The target is a peptidase inhibitor family I36 protein from an actinomycete, possibly one domain of a longer chain. The binder covers a surface built mostly from strands and the loops between them, with a short helical stretch, Ala33 to Glu35, at one edge. Trp54 offers a broad aromatic face. Around it lie charged side chains, with Arg34 and Arg53 positive and Asp52 and Glu79 negative, then small polar residues such as Ser39, Ser56, Ser80 and Thr82, and exposed backbone that can take hydrogen bonds.

Target sequence: MSVMRKTLVMAAALAGVLVTAHPSSAAPAPVPARELAGSFHAYASTGFSGLDRWFSGNTGECKYVGDNWNDRIRSARTESATRVELWDNWNCTGGAIVIDRTGYGSIGAWVSAYRVAN

The binder is an 88-residue minibinder that meets this surface mainly with its helices 3 and 4, helped by a loop near its start.

Starting design: QEYPKYDLKSDEDYVKFFEQFEPMRDEFSPILEKLLEAEDIDEKAFYATKLYDIIEKYHAKGKISDEEGLEASLGLNQLMAYKIALLQ

The two are predicted to dock like this:
Amino acid sequence: MSVMRKTLVMAAALAGVLVTAHPSSAAPAPVPARELAGSFHAYASTGFSGLDRWFSGNTGECKYVGDNWNDRIRSARTESATRVELWDNWNCTGGAIVIDRTGYGSIGAWVSAYRVAN
Amino acid sequence: QEYPKYDLKSDEDYVKFFEQFEPMRDEFSPILEKLLEAEDIDEKAFYATKLYDIIEKYHAKGKISDEEGLEASLGLNQLMAYKIALLQ
């Protein structure tokens, strides 16, 4: 039968980490840059279908999707609690949407850049 | 367009699958190992992005063919899907 859906990754532990409720306190050591990274899953067709690819970045870092994927993303979502901004211009200006696990099943061919948010 | 799916069922299968891309093997393998060791999907995707960059770099240098670059990218997509399924 299906493996028990584990919430250990998402709910309790991630809520504590993602909350970042501690205002720069001297509690746990700073999280390494790669642990602050977020990601999203992009698709070349609507409905989370077709050729796909993963993108990642550090929180707050504007990143170009690259020439192969520029203006080709038709659906996208995150596979975690991370939120990601998808921008029409390569430098994260102009129009934008914010995706999460629900994602957008239909995006026009305008995405050129992304920035991981919390 | 329909893309092939590879009959790969374990971490070992994926490791062996990627060994075929000889020119990039020494750079690719250590990062693949980190991807496999990572515990959450965002950390795995962080390493996957590095692996996509390696594939593109070796393809741009003419060290792997168009077909090899596509095959490596599709295999990496499939590995990520496999790991997501295991995390559920």

Both the structures and the verdicts here are a prediction model's reading of the interface; nothing has been measured at the bench. Each trial changes the working design, which is replaced only when a variant is predicted to do better.

## Trial 1: Met80→Arg + Ile84→Lys

Both mutations sit on helix 4 of the binder. Met80 lies against the target's Trp54, and Ile84 touches Trp54 and Glu79. Two nonpolar side chains become two positively charged ones.

Met80→Arg + Ile84→Lys yields a binder that, compared to the working design, is predicted to grip the target far less firmly. The working design stays as it is. The model can't place this variant with any confidence, so there are no new contacts to read. A likely reason is that charged side chains are a poor replacement for nonpolar ones against the face of Trp54.

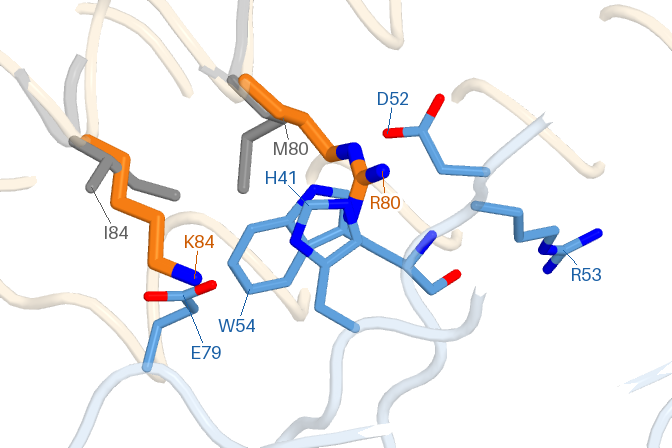
Met80→Arg and Ile84→Lys laid onto the earlier design's pose, with the old side chains in gray, the new ones in orange, and target residues including Trp54 and Glu79 in blue. Here and below, any dashes link polar atoms that lie close in one sampled model; a bond that most other predictions lack is treated as absent in the text.

## Trial 2: Glu56→Arg

Glu56, on helix 3 of the binder, forms a salt bridge with the target's Arg53. The mutation reverses its charge.

Status of Glu56→Arg: predicted affinity falls a long way below that of the working design, which is kept. The new Arg56 only grazes the target's Asn68, and the binder shifts in its modelled pose. Elsewhere, Asp42 loses its hydrogen bond to Ser80, Thr49 loses one to the side chain of Ser56, and Tyr52 no longer rests on Trp54. The simplest inference is charge: the salt bridge is gone, and a positive side chain is a bad match for Arg53.

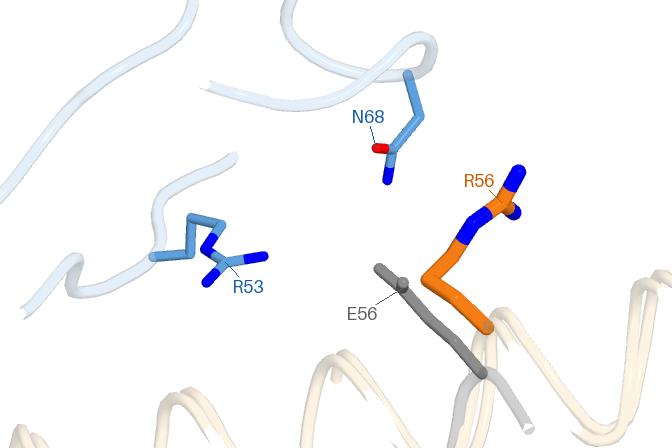
Close-up of Glu56→Arg with the target's Arg53 and Asn68.

## Trial 3: Asp42→Glu + Ala45→Gly

Both positions are on helix 3. Asp42 is one of the busiest residues in the binder: it touches the target's Gly38 and hydrogen-bonds to the backbone of Ser39 and to the side chains of Ser39, Ser80 and Thr82. Ala45 makes only light contact with Ser39, Trp54 and Ser56. One mutation lengthens an acid, the other removes a methyl group.

Introduce Asp42→Glu + Ala45→Gly and the prediction is a steep decline in binding, so the working design carries on. No reliable pose comes back. Glutamate keeps the charge of aspartate but is longer, which may upset a crowded set of hydrogen bonds. With two mutations made together, that remains a suspicion.

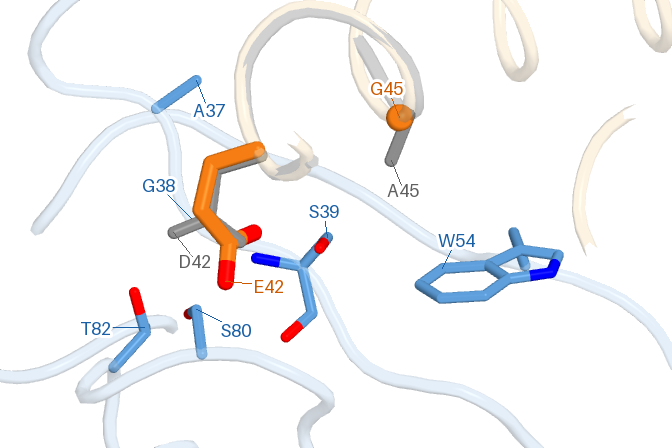
Asp42→Glu and Ala45→Gly laid onto the earlier design's pose, with target residues including Ser39, Trp54, Ser80 and Thr82.

## Trial 4: Tyr3→Ser

Tyr3 sits in the loop near the start of the binder, where its ring lies against the target's Leu51. Serine is much smaller and has no ring.

My guess, going by the model, is that Tyr3→Ser weakens binding, plainly though not drastically. The working design is unchanged. Ser3 finds no lasting contact with the target, the pose shifts, and Glu56 loses its salt bridge with Arg53. Serine is probably too small to replace the tyrosine's contact with Leu51, though the lost salt bridge may matter as well.

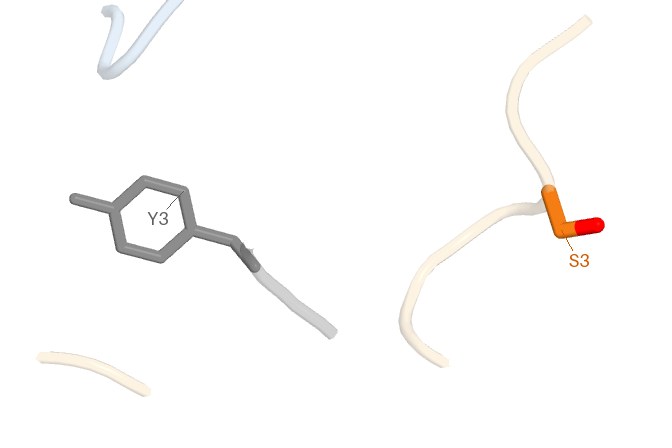
Close-up of Tyr3→Ser, the old binder laid onto the new pose, with no target residue close enough to be drawn.

## Trial 5: Pro4→Lys + Asn77→Ser

Pro4, in the same loop, has no lasting contact with the target. Asn77, on helix 4, touches the target's Asp52 and hydrogen-bonds to both its backbone and its side chain.

Pro4→Lys + Asn77→Ser leaves the binder a stronger one by prediction, and this variant becomes the working design. Lys4 still touches nothing steadily. Ser77 keeps both hydrogen bonds to Asp52 but gives up the looser contact around them, and the pose shifts somewhat. These contacts don't explain the gain, and the two mutations can't be told apart here. What they do show is that a side chain as small as serine can hold both hydrogen bonds.

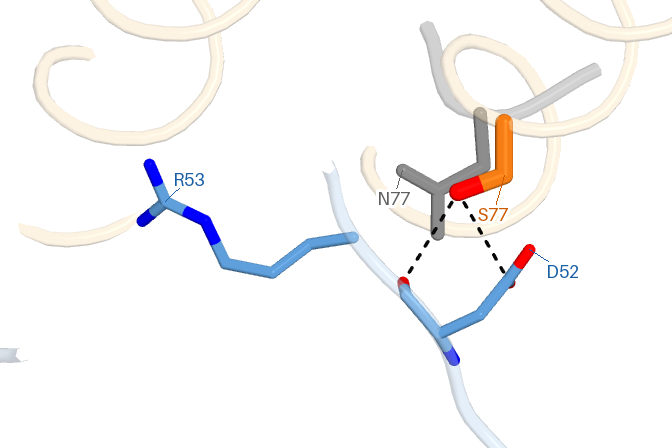
Close-up of Asn77→Ser with the target's Asp52 and Arg53.

## Trial 6: Tyr52→Leu

Tyr52, on helix 3, lies across the target's Arg53 and Trp54, near the middle of the interface. Leucine is also nonpolar, but it has neither the aromatic ring nor the hydroxyl.

The likely effect of Tyr52→Leu is that binding gets much weaker, as the model sees it. The mutation is dropped. The variant has no dependable pose, so the contacts of Leu52 can't be described. The inference is that grease alone is not enough here, and that the broad ring of tyrosine suits Trp54 and Arg53 better.

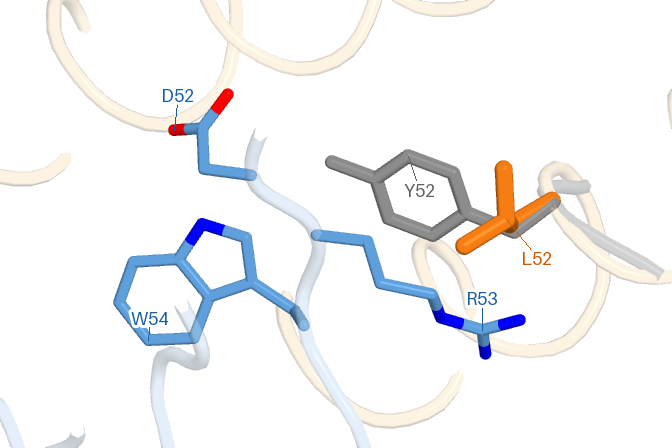
Tyr52→Leu laid onto the earlier design's pose, with the target's Asp52, Arg53 and Trp54.

## Trial 7: Ser77→Asn + Ile84→Tyr

Ser77 hydrogen-bonds to the backbone and side chain of the target's Asp52. Ile84, further along helix 4, touches Trp54 and Glu79. The first mutation restores the starting residue, and the second brings in a larger aromatic one.

Ser77→Asn + Ile84→Tyr yields a binder that, compared to the working design, is expected to grip the target far less firmly. The working design stands. Asn77 keeps only the hydrogen bond to the backbone of Asp52. Tyr84 still meets Trp54 and Glu79 and even adds a hydrogen bond to Glu79, but the pose shifts. The contacts don't account for so large a loss, and the trial can't say which mutation is responsible.

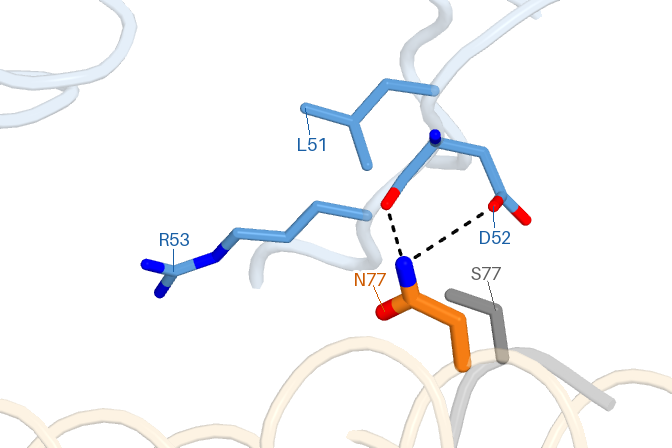
Close-up of Ser77→Asn with the target's Leu51, Asp52 and Arg53.

## Trial 8: Ala45→Asn

Ala45 on helix 3 now sits snugly against the target's Trp54. Asparagine is larger and polar.

Status of Ala45→Asn: predicted affinity is heavily diminished versus the working design, which is retained. The model finds no trustworthy placement for the variant. A bulkier, polar side chain probably fits badly where a small nonpolar one meets Trp54.

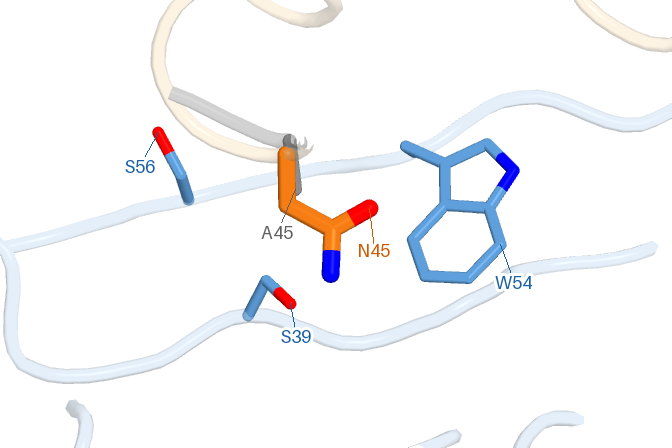
Ala45→Asn laid onto the earlier design's pose, with the target's Ser39, Trp54 and Ser56.

## Trial 9: Glu56→Gly

Glu56 forms its salt bridge with the target's Arg53 and also rests against Asn68. Glycine removes the side chain altogether, so this trial takes the charge away without reversing it.

Introduce Glu56→Gly and what you get is a large predicted decline in binding. The working design keeps its glutamate. Gly56 makes only glancing contact with the target's Ala13 in a shifted pose, Tyr3 loses its contact with Gly50, and Ser77 loses its hydrogen bond to the side chain of Asp52. Glycine and arginine both fail at this position, and both lack the negative charge that pairs with Arg53.

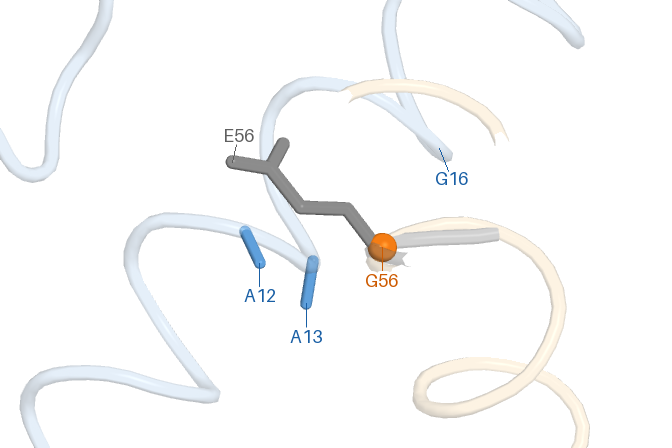
Close-up of Glu56→Gly, the old binder laid onto the new pose, with the target's Ala12, Ala13 and Gly16.

## Trial 10: Phe46→Met

Phe46, on helix 3, has only a faint contact with the target's Ser56 in the current pose. Methionine is nonpolar too, but flexible and not aromatic.

My guess is that Phe46→Met leaves predicted binding unchanged. The mutation isn't carried forward. Met46 brushes the same Ser56 just as lightly. One nonpolar side chain replaces another where little contact is at stake, which probably explains the level result.

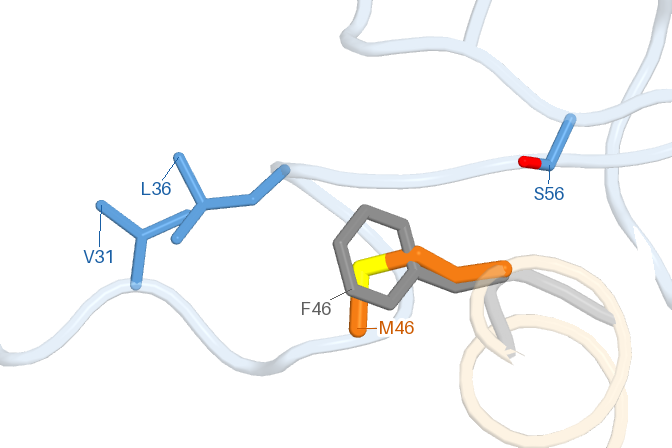
Close-up of Phe46→Met with the target's Val31, Leu36 and Ser56.

## Trial 11: Asp53→Trp + Ser77→Asp

Asp53 on helix 3 forms a salt bridge with the target's Arg53. Ser77 on helix 4 holds its two hydrogen bonds to Asp52. The mutations put a large aromatic residue at the first position and a negative charge at the second.

Asp53→Trp + Ser77→Asp leaves the binder a far weaker one in the model's view, and the working design remains. No pose is convincing enough to show new contacts. Charge offers a reason on both sides: Trp53 can't form the salt bridge with Arg53, and Asp77 would face the like charge of Asp52. The trial doesn't separate the two.

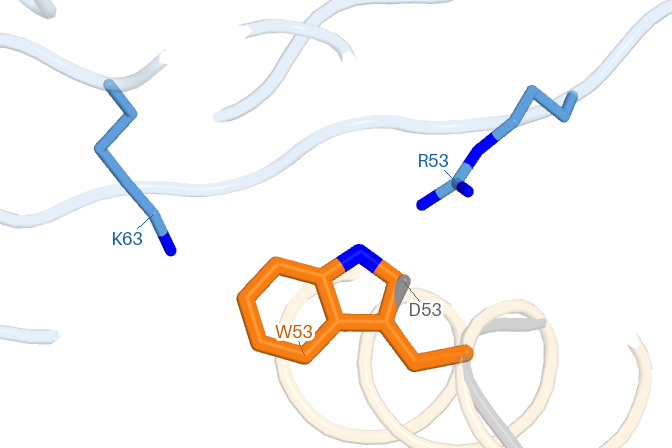
Asp53→Trp laid onto the earlier design's pose, with the target's Arg53 and Lys63.

## Trial 12: Thr49→Asn

Thr49, on helix 3, hydrogen-bonds to the backbone of the target's Ser56. Asparagine is also polar, but its side chain reaches a little further.

The likely effect of Thr49→Asn is that binding gets stronger, by prediction, and the variant becomes the working design. Asn49 gives up the hydrogen bond to the backbone of Ser56, makes one to Arg53 instead, and lies against Phe55 and Ser56. The longer polar side chain seems to pay its way by meeting more of the target.

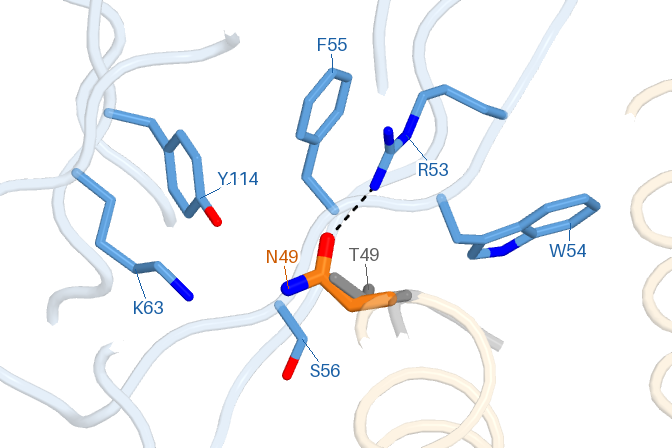
Close-up of Thr49→Asn with target residues including Arg53, Phe55 and Ser56.

## Trial 13: Asn49→Thr + Gly69→Ala

Asn49 has its hydrogen bond to the target's Arg53 and its contacts with Phe55 and Ser56. Gly69, on helix 4, has no steady contact with the target. The first mutation brings threonine back, and the second adds a methyl group away from the interface.

Asn49→Thr + Gly69→Ala yields a binder that, compared to the working design, is predicted to grip the target less firmly. Asn49 stays. Thr49 returns to its hydrogen bond with the backbone of Ser56 and loses the other contacts, while Ala69 touches nothing. This agrees with the previous trial's preference for asparagine, although a share for Ala69 can't be excluded.

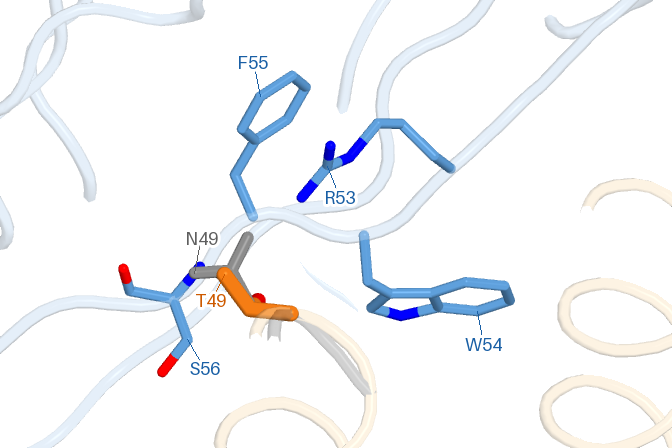
Close-up of Asn49→Thr, the old binder laid onto the new pose, with the target's Arg53, Trp54, Phe55 and Ser56.

## Trial 14: Glu43→Arg + Ser73→His

Glu43, on helix 3, lies against the target's Arg34 and forms a salt bridge with it. Ser73, on helix 4, has no steady contact. The first mutation reverses a charge that looks well matched, and the second puts a larger, ring-bearing side chain on an idle position.

Status of Glu43→Arg + Ser73→His: predicted affinity improves over the working design, and both mutations are carried forward. Arg43 loses the salt bridge but hydrogen-bonds to the backbone of Arg34 and Ala37 and rests against Arg34 and Glu35. His73 touches Leu51 and Arg53 and hydrogen-bonds to the backbone of Asp52. Phe46 and Tyr47 also gain contact with Arg34. Two larger side chains reaching more of the target is a fair reading, but the credit can't be divided.

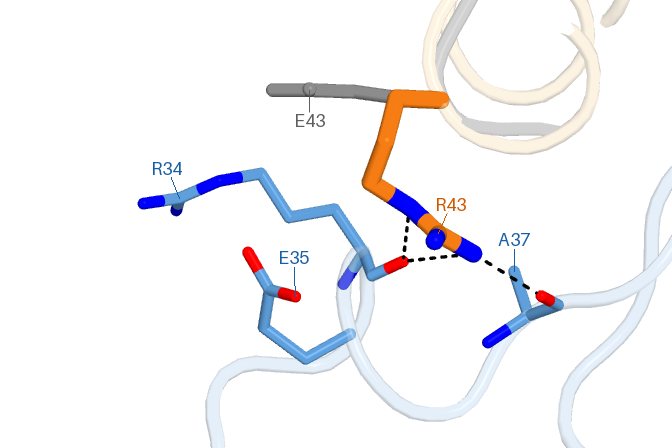
Close-up of Glu43→Arg with the target's Arg34, Glu35 and Ala37.

## Trial 15: Phe46→Glu + Tyr52→Trp

Phe46 now rests against the target's Ala33, Arg34 and Ala37, more contact than it had when methionine was tried. Tyr52 still covers Arg53 and Trp54. One mutation replaces an aromatic residue with an acid, the other enlarges an aromatic one.

Introduce Phe46→Glu + Tyr52→Trp and what you get is a severe decline in predicted binding. The working design is kept. Glu46 has no steady contact. Trp52 meets His41, Asp52 and Trp54 and hydrogen-bonds to Asp52, but the pose shifts: Tyr3 leaves Gly50 and Leu51, and Ile41 leaves Glu79. Losing the nonpolar contact at position 46 probably hurts, though the larger ring at 52 may be just as much to blame.

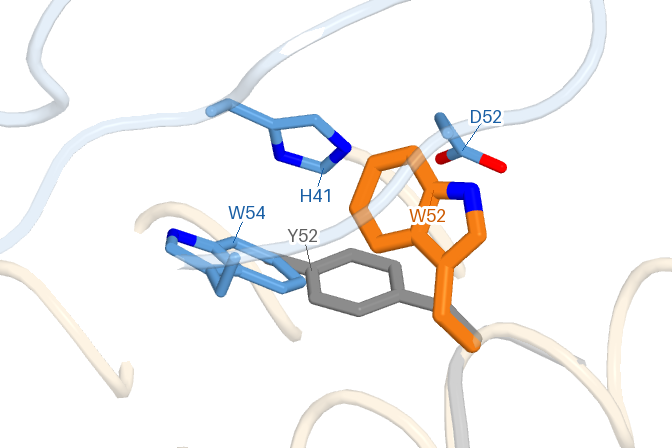
Close-up of Tyr52→Trp, the old binder laid onto the new pose, with the target's His41, Asp52 and Trp54.

## Trial 16: His73→Leu + Ser77→Tyr

These two helix 4 residues both serve the target's Asp52. His73 hydrogen-bonds to its backbone and touches Leu51 and Arg53, and Ser77 hydrogen-bonds to its backbone and side chain.

My guess, following the model, is that His73→Leu + Ser77→Tyr weakens binding greatly. Neither mutation is kept. The variant has no pose worth trusting. Leu73 can't make the side-chain hydrogen bond that His73 makes, and Tyr77 is far bulkier than serine; either could be the cause.

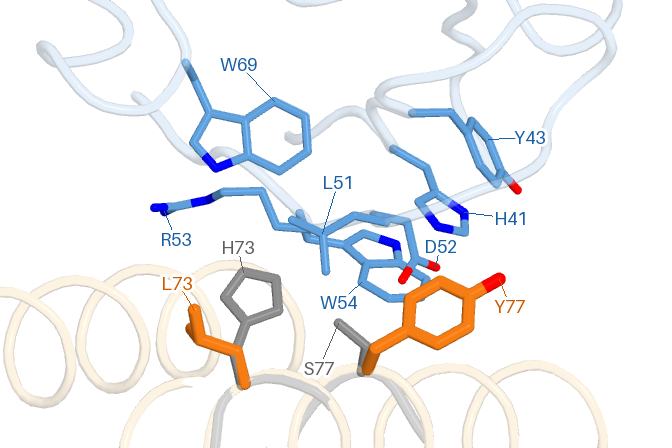
His73→Leu and Ser77→Tyr laid onto the earlier design's pose, with target residues including Leu51, Asp52, Arg53 and Trp54.

## Trial 17: Ala45→Gly

Ala45 lies against the target's Trp54. Here the change to glycine, seen earlier beside Asp42→Glu, is made alone.

Ala45→Gly leaves the binder an equally good one, as far as the model can tell, and the working design keeps its alanine. Gly45 has only light contact with Ser39, Trp54 and Ser56. Ile41 and Ala48 gain contact with Trp54, and Ile41 also reaches Ser80, while Arg43 loses its contact with the side chain of Arg34 and His73 loses Arg53. These gains and losses may roughly cancel.

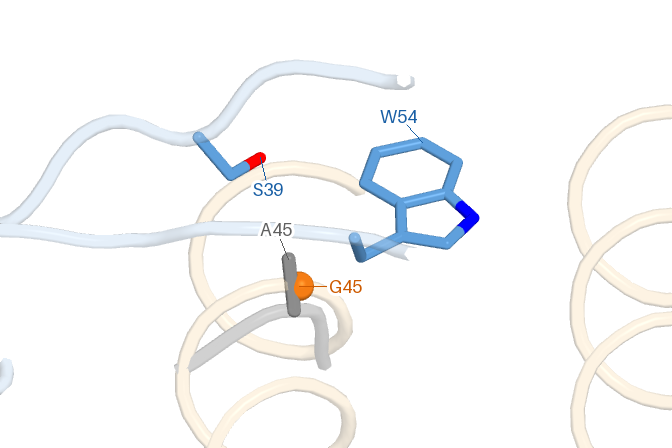
Close-up of Ala45→Gly with the target's Ser39 and Trp54.

## Trial 18: Tyr3→Asp

Tyr3 touches the target's Gly50 and Leu51. Aspartate is smaller and charged, with no ring to lay against them.

The likely effect of Tyr3→Asp is that predicted binding gets neither stronger nor weaker. The working design keeps its tyrosine. Asp3 has no steady contact, yet the loss costs nothing visible, unlike the change to serine in the starting design. One possible reason is that His73 now also covers Leu51, so less depends on Tyr3.

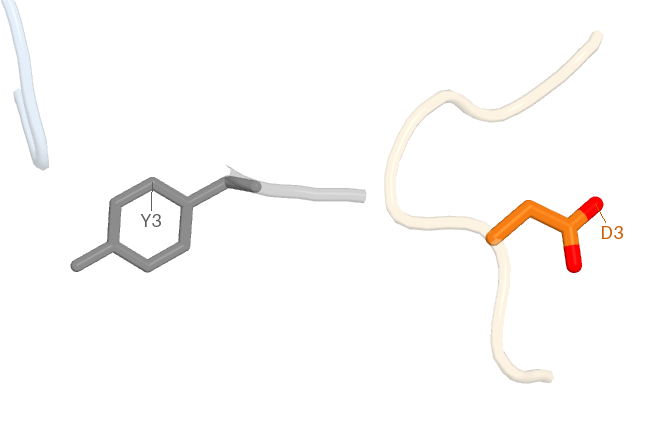
Close-up of Tyr3→Asp, the old binder laid onto the new pose, with no target residue close enough to be drawn.

## Trial 19: Tyr52→Ala + Met80→Phe

Tyr52 covers the target's Arg53 and Trp54, and Met80 lies against Trp54 from helix 4. The first mutation strips a side chain back to a methyl group, and the second exchanges a flexible nonpolar residue for an aromatic one.

Tyr52→Ala + Met80→Phe yields a binder that, compared to the working design, is predicted to grip the target far less firmly. The working design stands. Ala52 has no steady contact. Phe80 touches Trp54 and Glu79, but the binder settles in a different pose. The missing ring at position 52 is the likelier cause, since Phe80 still reaches Trp54, but the pairing leaves some doubt.

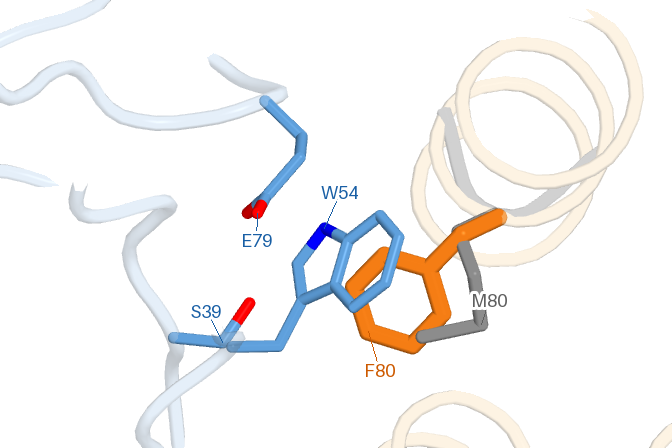
Close-up of Met80→Phe, the old binder laid onto the new pose, with the target's Ser39, Trp54 and Glu79.

## The best design

The best design is the one that emerges from trial 14. It carries Pro4→Lys, Glu43→Arg, Thr49→Asn, Ser73→His and Asn77→Ser, and it is predicted to bind far better than the starting design.

Final design: QEYKKYDLKSDEDYVKFFEQFEPMRDEFSPILEKLLEAEDIDRKAFYANKLYDIIEKYHAKGKISDEEGLEAHLGLSQLMAYKIALLQ

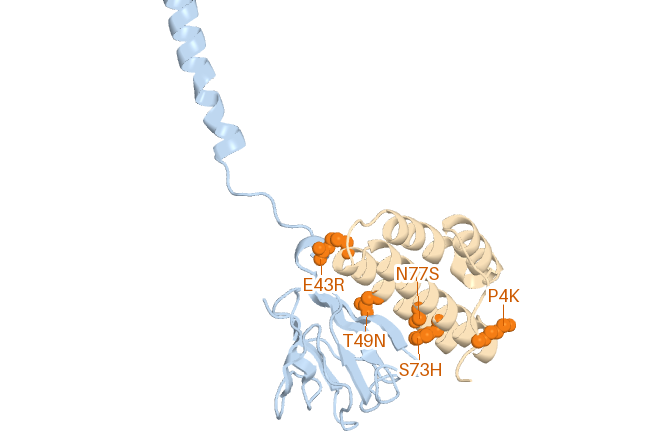
The whole final complex, with the target in pale blue, the binder in pale orange, and the side chains that differ from the start as orange spheres.

## What this target wants from a binder

The predictions favor a nonpolar and aromatic center over Trp54, ringed by well-placed polar and charged contacts. Tyr52 is the centerpiece: leucine alone fails badly, and tryptophan and alanine fail in company. Position 45 should stay small, since alanine and glycine do equally well and asparagine does not. Positions 80 and 84 appear to need nonpolar side chains, though the charged replacements were tried only together.

Arg53 calls for negative charge. Glu56 is the clearest case, because both arginine and glycine there are predicted to cost a great deal. Asp53 probably helps in the same way, but it was tested only alongside another change. At position 49, asparagine is favored over threonine.

Asp42 looks worth protecting: its change to glutamate failed beside Ala45→Gly, which proved harmless alone in a later design. Arg43 and His73 are favored as a pair, reaching backbone at Arg34, Ala37 and Asp52. Position 77 seems to suit a small polar residue that hydrogen-bonds to Asp52, although every change there came with another. Position 46 accepts phenylalanine or methionine when it has little contact, and acid there is suspect. Position 3 depends on its surroundings, with tyrosine mattering more in the starting design than later.

The things to avoid are positive charge facing Arg53, bulk or polarity at position 45, and the loss of the ring at position 52.